# Fitting an Antibody to a Putative Pterin-4-alpha-carbinolamine Dehydratase

A surface that mixes polar groups with hydrophobic side chains poses a double problem: a binder must replace the hydrogen bonds that water made there while fitting closely against the nonpolar parts. An antibody Fv faced such a surface on a putative pterin-4-alpha-carbinolamine dehydratase from Pseudomonadota. All structures and binding outcomes described here were computed, not measured.

Target sequence: MMQKLNSTQVAEMLFTLPGWSHDAQRESISRTYVFADFMQAFAFMTQIAMAAEKHNHHPEWSNVYNRVSITWTTHDVNGLSGNDIAMAQLCDRACAAYAQASSST

Starting design: VH: EVQLVQSGAEVKKPGASVKVSCKASGYTSTPYLMHWVRQAPGQGLEWIGYILRSNGRPTYRRKFQGRVTMTADTSTSTVYMELSSLRSEDTAVYYCARDRDNTDAFGYWGQGTLVTVSS VL: DVQVTQSPSSLSASVGDRVTITCRSSQSNSYSNSNNDISWYLHKPGKAPQLLIYETSKRASGVPDRFSGSGSGTDFTLTISSLQPEDFATYYCQQSRTTLKTFGQGTKVEIK

Predicted complex (target, then binder):
């Protein structure tokens, strides 16, 4: 069952996500990944899309060539849930398979 | 029982800094947020920010970004809030407060610290 | 920042009256909100604020059942069913839905 994270939980879990930016007003987390080329970016997005569908938790995202910008939030709770953290961690793990990928910041 | 004890009243001149402490007692160390809230004379409550004690990471309301610094000393169960470049409108009672039972509600409050900024 | 606006800013009432205070939260988007966390506090001069209601409708431990909270979406209410002499104070709502906390301006409840 999906539950809204309280402020302490958010602060603790964000420590495990140092590459992610937190929008405290909206309660969302975001990261931009830079890949070597479009093929890697699209492969990454395809992997995340399949995981998102399996978990019934989908990102707000965009892609420009080799850049993928991803935002996680949980609309049903109007905030952040464990699903947002889990999907962000999954994104970081998936990105690690592409040795040249990195955050644009 | 959780208790929050704050440092005593301070009188400061404009442009100075003040550092207020808040010591928690009544149970063993566990992760919690310590929030800071102030009330200027004749005004309502104003949230300043928080610090997560376990990692020392603060979050500040944008209004205070750049003038406030929060730190934590886990060995003494004490958190600090320092406000710099003081102005007369910073005269207020400053409270530390923490969430009760992970509810995002401030169930525990310090007694308050009066900070007076005057020439 | 998420803004919260209380009304009225003050009111006069007698012991035994039913008192209602409202809190309106601004929203940054159109998403449905089934779980908006509003807390209510009582504050008397010279004392620390006291938590009355958390998670919109749950009374904090030790709070008399004459205090109740309700609401959803952007509109929330604190109700005191029968005002007692110790209830003359200033009341604040606080949005706790986000990690960024915002207090309302306060509602002063005075004796008529």
């Amino acid at each position: 069952m999906m539950q809204k994270l309280n402020s302490t939980q958010v602060a603790e879990m964000l420590f495990t996500l140092p590459g992610w930016s937190h929008d405290a007003q909206r309660e969302s987390i975001s990261r931009t990944y830079v890949f070597a080329d479009f093929m890697q970016a699209f492969a990454f997005m395809t992997q995340i899309a399949m995981a998102a569908e399996k978990h019934n938790h989908h990102p707000e995202w965009s892609n420009v060539y080799n850049r993928v910008s991803i935002t996680w939030t949980t609309h049903d709770v109007n905030g952040l849930s464990g699903n947002d953290i889990a999907m962000a961690q999954l994104c970081d793990r998936a990105c690690a398979a592409y040795a040249q990928a990195s955050s644009s910041t | 029982e959780v208790q929050l004890v704050q440092s005593g009243a301070e009188v400061k001149k404009p442009g100075a800094s003040v550092k207020v402490s808040c010591k928690a007692s009544g149970y063993t160390s566990t992760p919690y947020l310590m929030h800071w809230v102030r009330q200027a004379p004749g005004q309502g409550l104003e949230w300043i920010g928080y610090i997560l004690r376990s990692n020392g990471r603060p979050t500040y309301r944008r209004k205070f970004q750049g003038r406030v610094t929060m730190t934590a000393d886990t060995s003494t169960s004490t958190v600090y809030m320092e406000l710099s470049s003081l102005r007369s409108e910073d005269t207020a009672v400053y409270y530390c407060a923490r969430d009760r039972d992970n509810t995002d509600a401030f169930g525990y409050w310090g007694q308050g610290t009066l900070v007076t900024v005057s020439s | 920042d998420v803004q919260v606006t209380q009304s009225p800013s003050s009111l006069s009432a007698s012991v035994g009256d039913r008192v209602t205070i409202t809190c309106r939260s601004s929203q940054s988007n159109s998403y449905s909100n089934s779980n908006n966390d509003i807390s209510w506090y009582l504050h008397k001069p010279g004392k620390a604020p006291q938590l009355l209601i958390y998670e919109t409708s749950k009374r904090a431990s030790g709070v008399p059942d004459r205090f109740s909270g309700s609401g959803s979406g952007t509109d929330f209410t604190l109700t005191i069913s029968s005002l007692q002499p110790e209830d003359f104070a200033t009341y604040y709502c606080q949005q706790s839905r986000t990690t960024l906390k915002t207090f309302g301006q306060g509602t002063k409840v005075e004796i008529k």

Residues were numbered sequentially along each chain, without an antibody numbering scheme. At the start, the heavy chain lay against the target helix spanning S7 to F15, while light-chain CDR-L3 reached target K4, S7, V10, H22, A24, E27 and N78. Each substitution was made on the incumbent, the best design so far, and compared with it.

## Round 1: Light-chain R97->F

Light-chain R97 hydrogen-bonded through its backbone to target K4, and both rested against target N78 and bonded to its backbone. R97->F was predicted to be tolerated, without displacing the incumbent.

Phenylalanine kept only the K4 bond, but the backbone of light-chain S28 gained a bond to target N78, which may have offset the loss.

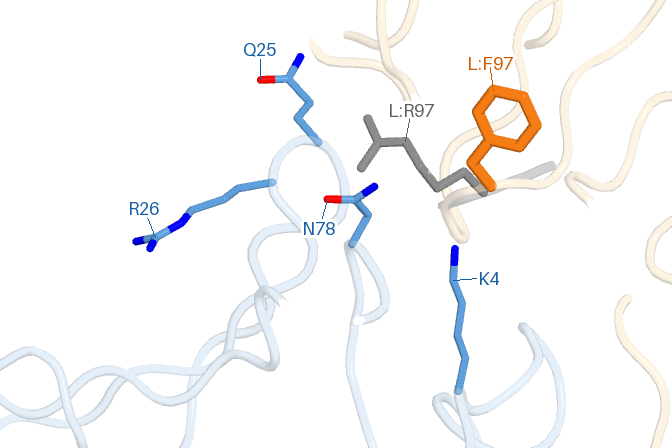
Light-chain R97->F, with the old side chain in gray, the new one in orange, and target K4, Q25, R26 and N78 in blue. These views use one predicted model apiece and draw its polar contacts as dashes; a bond that most other predictions lack is treated as absent in the text.

## Round 2: Light-chain T99->S

Light-chain T99 touched target S7, V10, H22 and E27, bonding to E27 through both backbone and side chain. With T99->S, predicted affinity rose sharply, and the variant became the incumbent.

Serine kept the E27 bonds and settled against target A24, forming a backbone-to-backbone hydrogen bond. Heavy-chain Y50, N55 and D99 also gained contacts with target S7, A11 and T8, respectively. Removing threonine's methyl group probably relieved crowding and let both chains seat better.

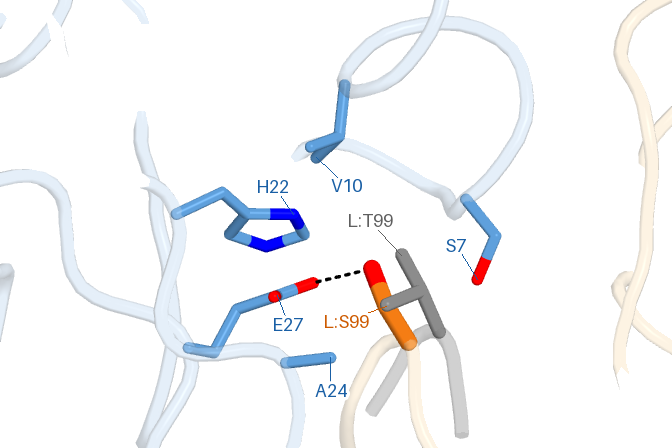
Light-chain T99->S beside target S7, V10, H22, A24 and E27.

## Round 3: Light-chain N29->L

Light-chain N29, in CDR-L1, only grazed target N78. N29->L was predicted to be damaging and was discarded.

Leucine found no lasting contact, and light-chain T98 lost its bond to the backbone of target Q25. The polar asparagine may have helped support the neighboring CDR-L3.

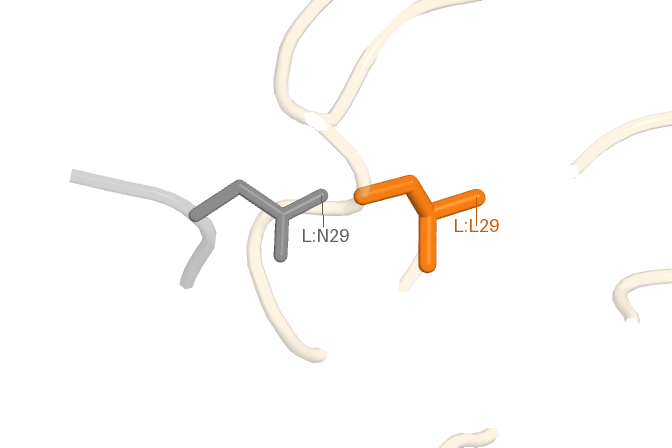
Light-chain N29->L, with the old binder laid onto the new pose and no target residue near enough to draw.

## Round 4: Heavy-chain D104->P

Heavy-chain D104, in CDR-H3, hydrogen-bonded to the backbone and side chain of target S7. Predicted affinity fell steeply with D104->P, so aspartate stayed.

The variant could not be placed reliably on the target. Proline has no side-chain acceptor and restricts the backbone, so it plausibly removed an anchor at the start of the target helix, distorted the loop, or both.

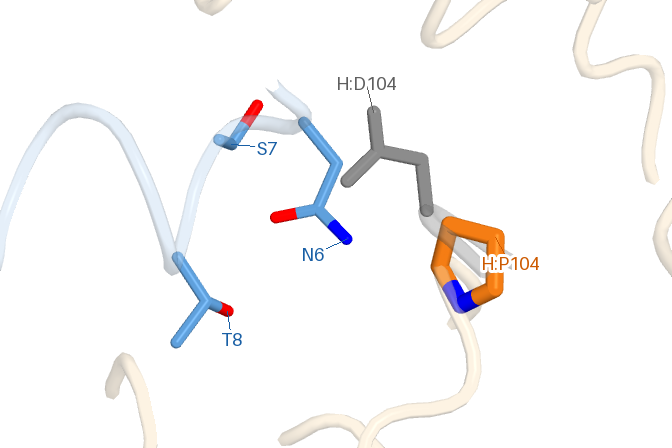
Heavy-chain D104->P with target N6, S7 and T8.

## Round 5: Light-chain S99->L

Light-chain S99 lay against target A24 and bonded to both A24 and E27. After S99->L, predicted affinity fell, and the incumbent stood.

Leucine reached target S7, V10 and E27 but gave up A24 and the side-chain bond to E27. Light-chain T98 lost its bonds to the target backbone, and light-chain R97 approached the similarly charged target K4. The added bulk apparently pushed the loop out of position.

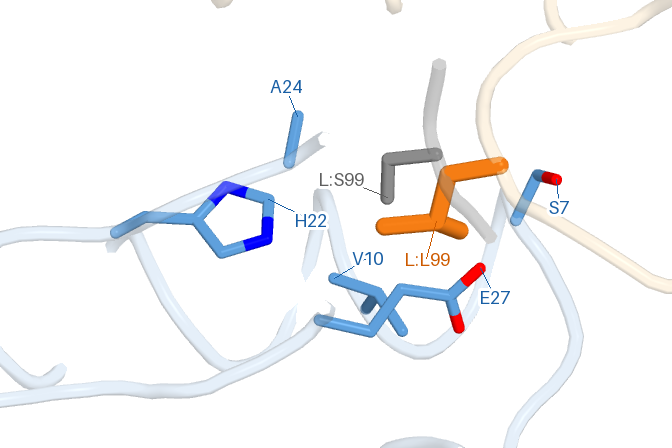
Light-chain S99->L among target S7, V10, H22, A24 and E27.

## Round 6: Light-chain T98->Y

Light-chain T98 bonded to the backbone of target A24 and Q25 and touched Q25 and E27. T98->Y was predicted to be severely damaging and was not kept.

Tyrosine lay against target E27 and N78 without those bonds, and heavy-chain Y50 left target S7. New bonds from heavy-chain R57 to the target backbone at L14 and W20, and a salt bridge from heavy-chain R62 to target D23, did not compensate. Tyrosine's hydroxyl probably sat too far out to replace threonine's.

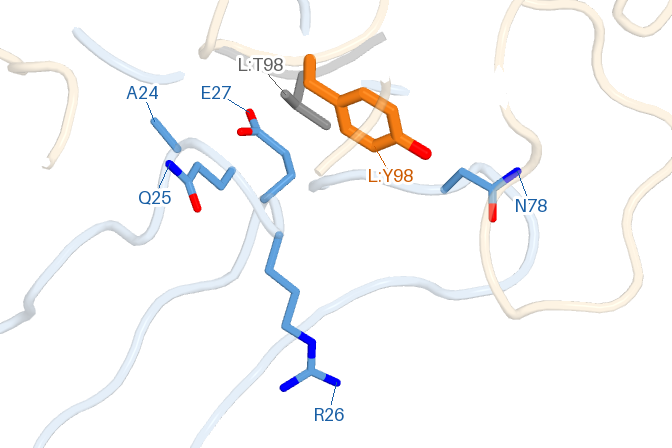
Light-chain T98->Y near target A24, Q25, R26, E27 and N78.

## Round 7: Heavy-chain R57->Y

Heavy-chain R57, in CDR-H2, rested on target L14. R57->Y was predicted to be advantageous, and it joined light-chain S99 in the incumbent.

Tyrosine covered target A11, L14 and F15, although heavy-chain D99 lost its bond to target T8. An aromatic ring likely suited this hydrophobic helix face better than a flexible, charged side chain did.

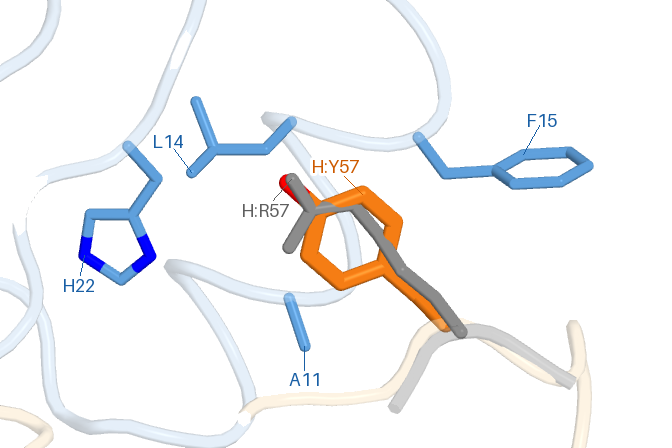
Heavy-chain R57->Y with target A11, L14, F15 and H22.

## Round 8: Heavy-chain L33->F

Heavy-chain L33, in CDR-H1, sat against target S7 and T8. With L33->F, predicted affinity fell a long way, and leucine was retained.

Phenylalanine contacted target S7, V10, A11 and L14 in a shifted pose. Heavy-chain P31 gained contacts, but heavy-chain Y50 moved from target S7 to A24, and heavy-chain L52 and N55 lost their packing against target E12 and F15. The ring seemed too bulky for the original arrangement.

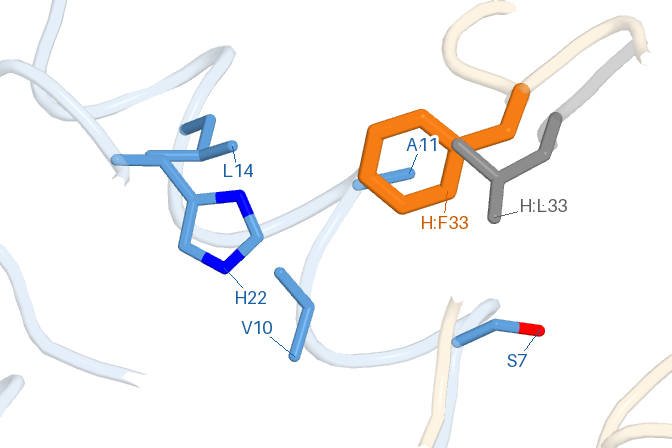
Heavy-chain L33->F with target S7, V10, A11, L14 and H22, the old binder laid onto the new pose.

## Round 9: Heavy-chain T59->I

Heavy-chain T59, in CDR-H2, made only glancing contact with target H22 and A24. T59->I was predicted to be damaging and was set aside.

Isoleucine packed against target H22, and the contacts did not explain the decline.

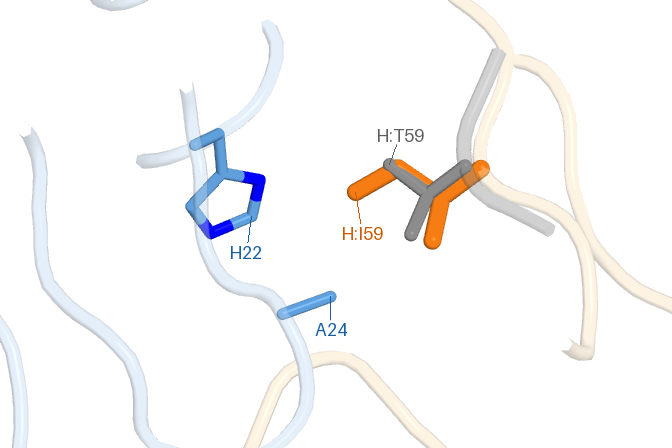
Heavy-chain T59->I beside target H22 and A24.

## Round 10: Light-chain L100->V

Light-chain L100 touched target A24 and Q25 and shared a backbone-to-backbone bond with A24. Predicted affinity fell sharply after L100->V, leaving the incumbent in place.

Valine preserved the packing but lost the bond. The bonds from light-chain T98 to target A24 and Q25, and from heavy-chain N102 to target N6, also disappeared, while new contacts formed with target D23 and V77. Valine branches at its beta carbon, next to the backbone, which may have disfavored the loop's bonding geometry.

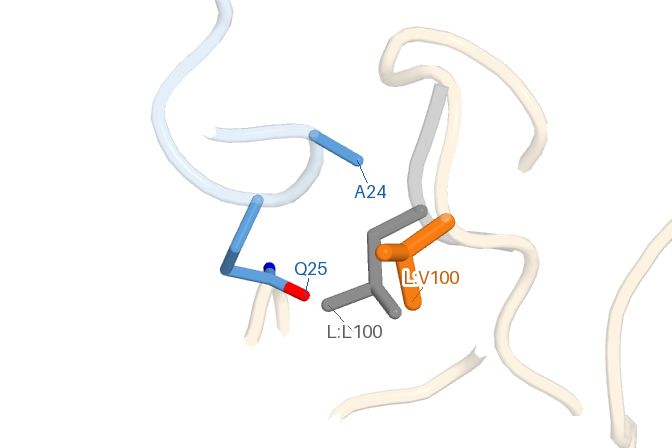
Light-chain L100->V beside target A24 and Q25.

## Round 11: Light-chain T98->H

In the incumbent, light-chain T98 bonded to the backbone of target A24 and Q25 and leaned on E27. T98->H was predicted to be damaging, so threonine remained.

Histidine kept the A24 bond and E27 contact but missed Q25. Heavy-chain N102 lost its bond to target N6, while light-chain Q27 gained one to target N78. Partial retention of the backbone bonding may explain why histidine cost less than tyrosine had.

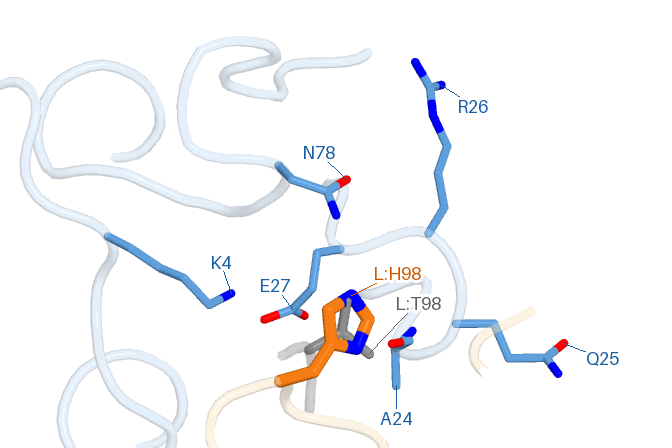
Light-chain T98->H with target K4, A24, Q25, R26, E27 and N78.

## Round 12: Heavy-chain L33->Q

L33->Q placed an amide where heavy-chain L33 met target S7 and T8. Predicted affinity held about level, and the incumbent was kept.

Glutamine maintained both contacts and hydrogen-bonded to target T8, while heavy-chain Y50 and L52 gained contacts along the helix. Its moderate size apparently fitted, though the cost of stripping water from an amide may have canceled the gains.

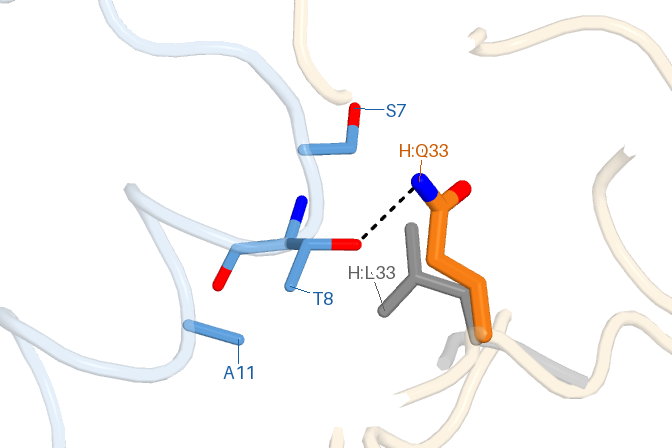
Heavy-chain L33->Q near target S7, T8 and A11.

## Round 13: Heavy-chain F106->M

Heavy-chain F106, in CDR-H3, had no persistent contact with the target. F106->M was predicted to be tolerated but was not carried forward.

Methionine likewise stayed out of the interface, and was probably an adequate hydrophobic replacement within the antibody.

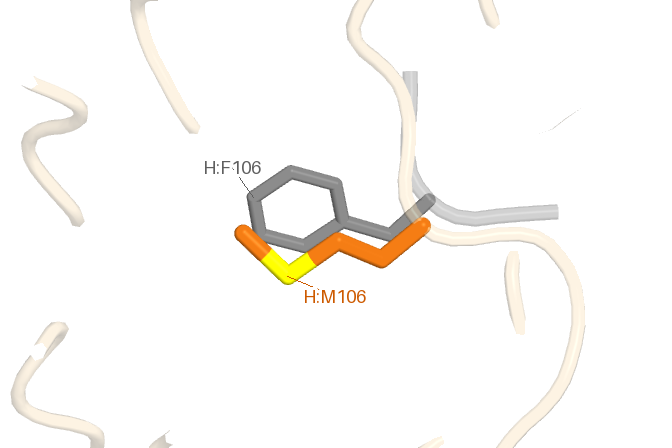
Heavy-chain F106->M, with no target residue close enough to show.

## Round 14: Light-chain S99->T

Light-chain S99 touched target A24 and bonded to target E27, and S99->T restored the starting residue. Predicted affinity fell steeply, so serine was retained.

Threonine kept those contacts and added target H22, yet light-chain T98 and L100 lost their bonds to the target backbone. As round 2 had suggested, a methyl group here seemed enough to unseat the neighbors. Since the larger leucine had cost less, branching near the backbone probably mattered as well as size.

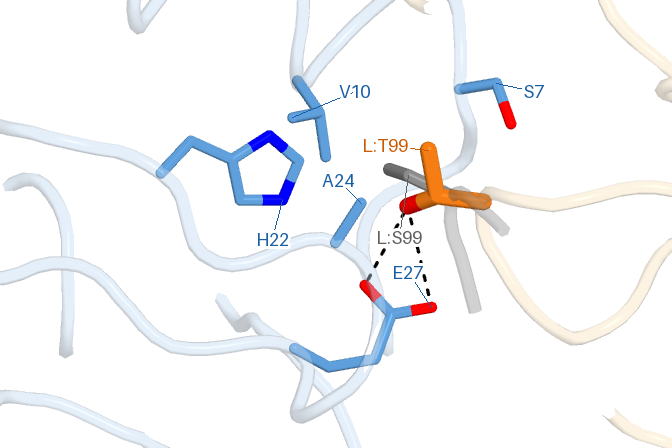
Light-chain S99->T among target S7, V10, H22, A24 and E27.

## Round 15: Light-chain L100->Y

Light-chain L100 lay over target A24 and Q25, its backbone bonded to that of A24. L100->Y left predicted affinity essentially unchanged, and the incumbent stood.

Tyrosine reproduced all these contacts. Like leucine and unlike valine, it is unbranched at the beta carbon, supporting the inference that backbone geometry mattered more here than volume.

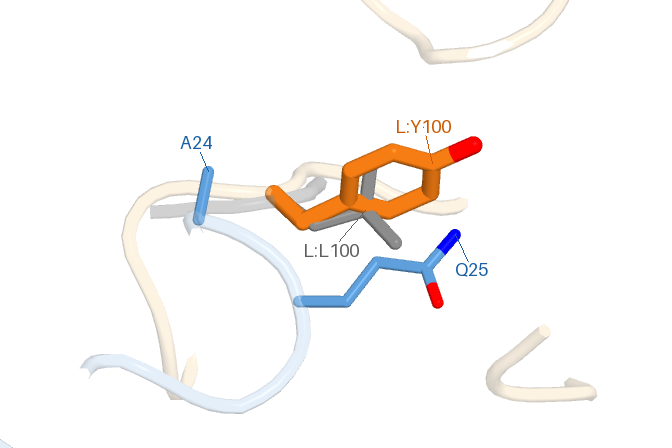
Light-chain L100->Y with target A24 and Q25.

## Round 16: Heavy-chain L33->R

L33->R introduced a positive charge where heavy-chain L33 contacted target S7 and T8. The substitution was predicted to be highly damaging and was dropped.

No dependable pose emerged, so new contacts could not be assigned. Arginine may have been too long, and its charge too costly to bury against uncharged residues.

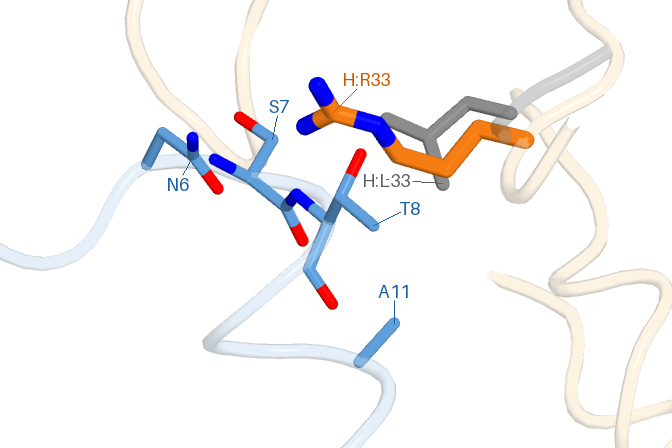
Heavy-chain L33->R with target N6, S7, T8 and A11, the variant laid onto the earlier design's pose.

## Round 17: Light-chain N36->S

Light-chain N36, in CDR-L1, did not consistently touch the target. With N36->S, predicted affinity stayed about the same, and the incumbent remained.

Serine found no partner on the target either, suggesting that either small polar residue could serve.

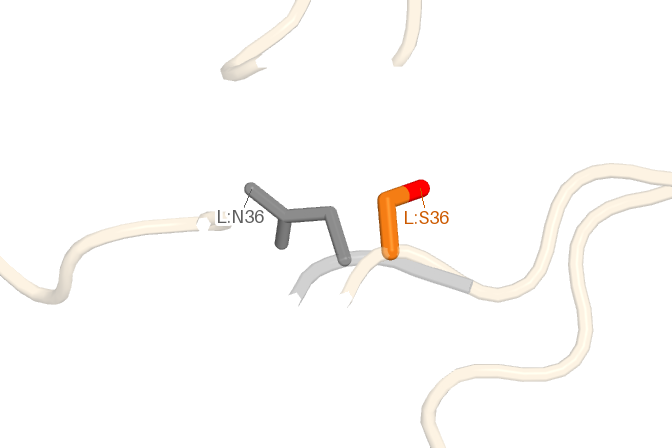
Light-chain N36->S, with no target residue within drawing distance.

## Round 18: Heavy-chain L33->S

L33->S shortened the heavy-chain side chain that rested on target S7 and T8. Predicted affinity fell, and the substitution was rejected.

Serine bonded to target T8, and heavy-chain Y50 to the backbone of target S7, but leucine's packing was gone. Glutamine had allowed both bonds while preserving that packing, so the likely cost of serine was unfilled space.

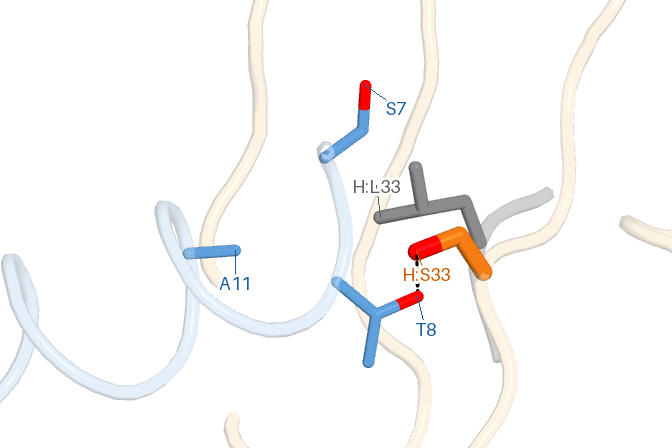
Heavy-chain L33->S beside target S7, T8 and A11.

## The final design

The best design carried light-chain T99->S + heavy-chain R57->Y. Its predicted affinity was far above that of the start, and its interface was modeled with moderate confidence.

Final design: VH: EVQLVQSGAEVKKPGASVKVSCKASGYTSTPYLMHWVRQAPGQGLEWIGYILRSNGYPTYRRKFQGRVTMTADTSTSTVYMELSSLRSEDTAVYYCARDRDNTDAFGYWGQGTLVTVSS VL: DVQVTQSPSSLSASVGDRVTITCRSSQSNSYSNSNNDISWYLHKPGKAPQLLIYETSKRASGVPDRFSGSGSGTDFTLTISSLQPEDFATYYCQQSRTSLKTFGQGTKVEIK

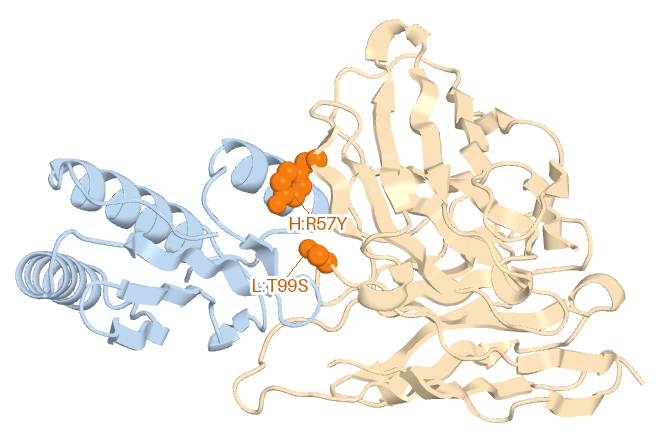
The whole final complex, with the target in pale blue, the binder in pale orange, and side chains that differ from the start as orange spheres.

## What the target wanted from a binder

Around target A24, Q25 and E27, the predictions favored a closely seated, hydrogen-bonding CDR-L3. Light-chain position 98 did best with threonine's short reach to the target backbone, and position 99 with a small serine bonded to target E27. Light-chain position 100 accepted leucine or tyrosine, both of which preserved the backbone bond to target A24.

Along the target helix, the predictions favored a hydrogen-bond acceptor, aspartate, at heavy-chain 104 for target S7; a medium-sized, uncharged leucine or glutamine at heavy-chain 33 against target S7 and T8; and an aromatic tyrosine at heavy-chain 57 over target A11, L14 and F15. Heavy-chain P31, Y50, L52, N55 and N102 and light-chain K101 also contacted this region, but were never varied.

In the light chain, the predictions disfavored rings at 98, side chains larger than serine at 99, beta-branched valine at 100 and leucine at 29. In the heavy chain, they disfavored proline at 104, isoleucine at 59, and bulky, positively charged or very small residues at 33. Added contacts tended not to raise predicted affinity when they came at the expense of CDR-L3's hydrogen bonds to the target backbone at A24 and Q25.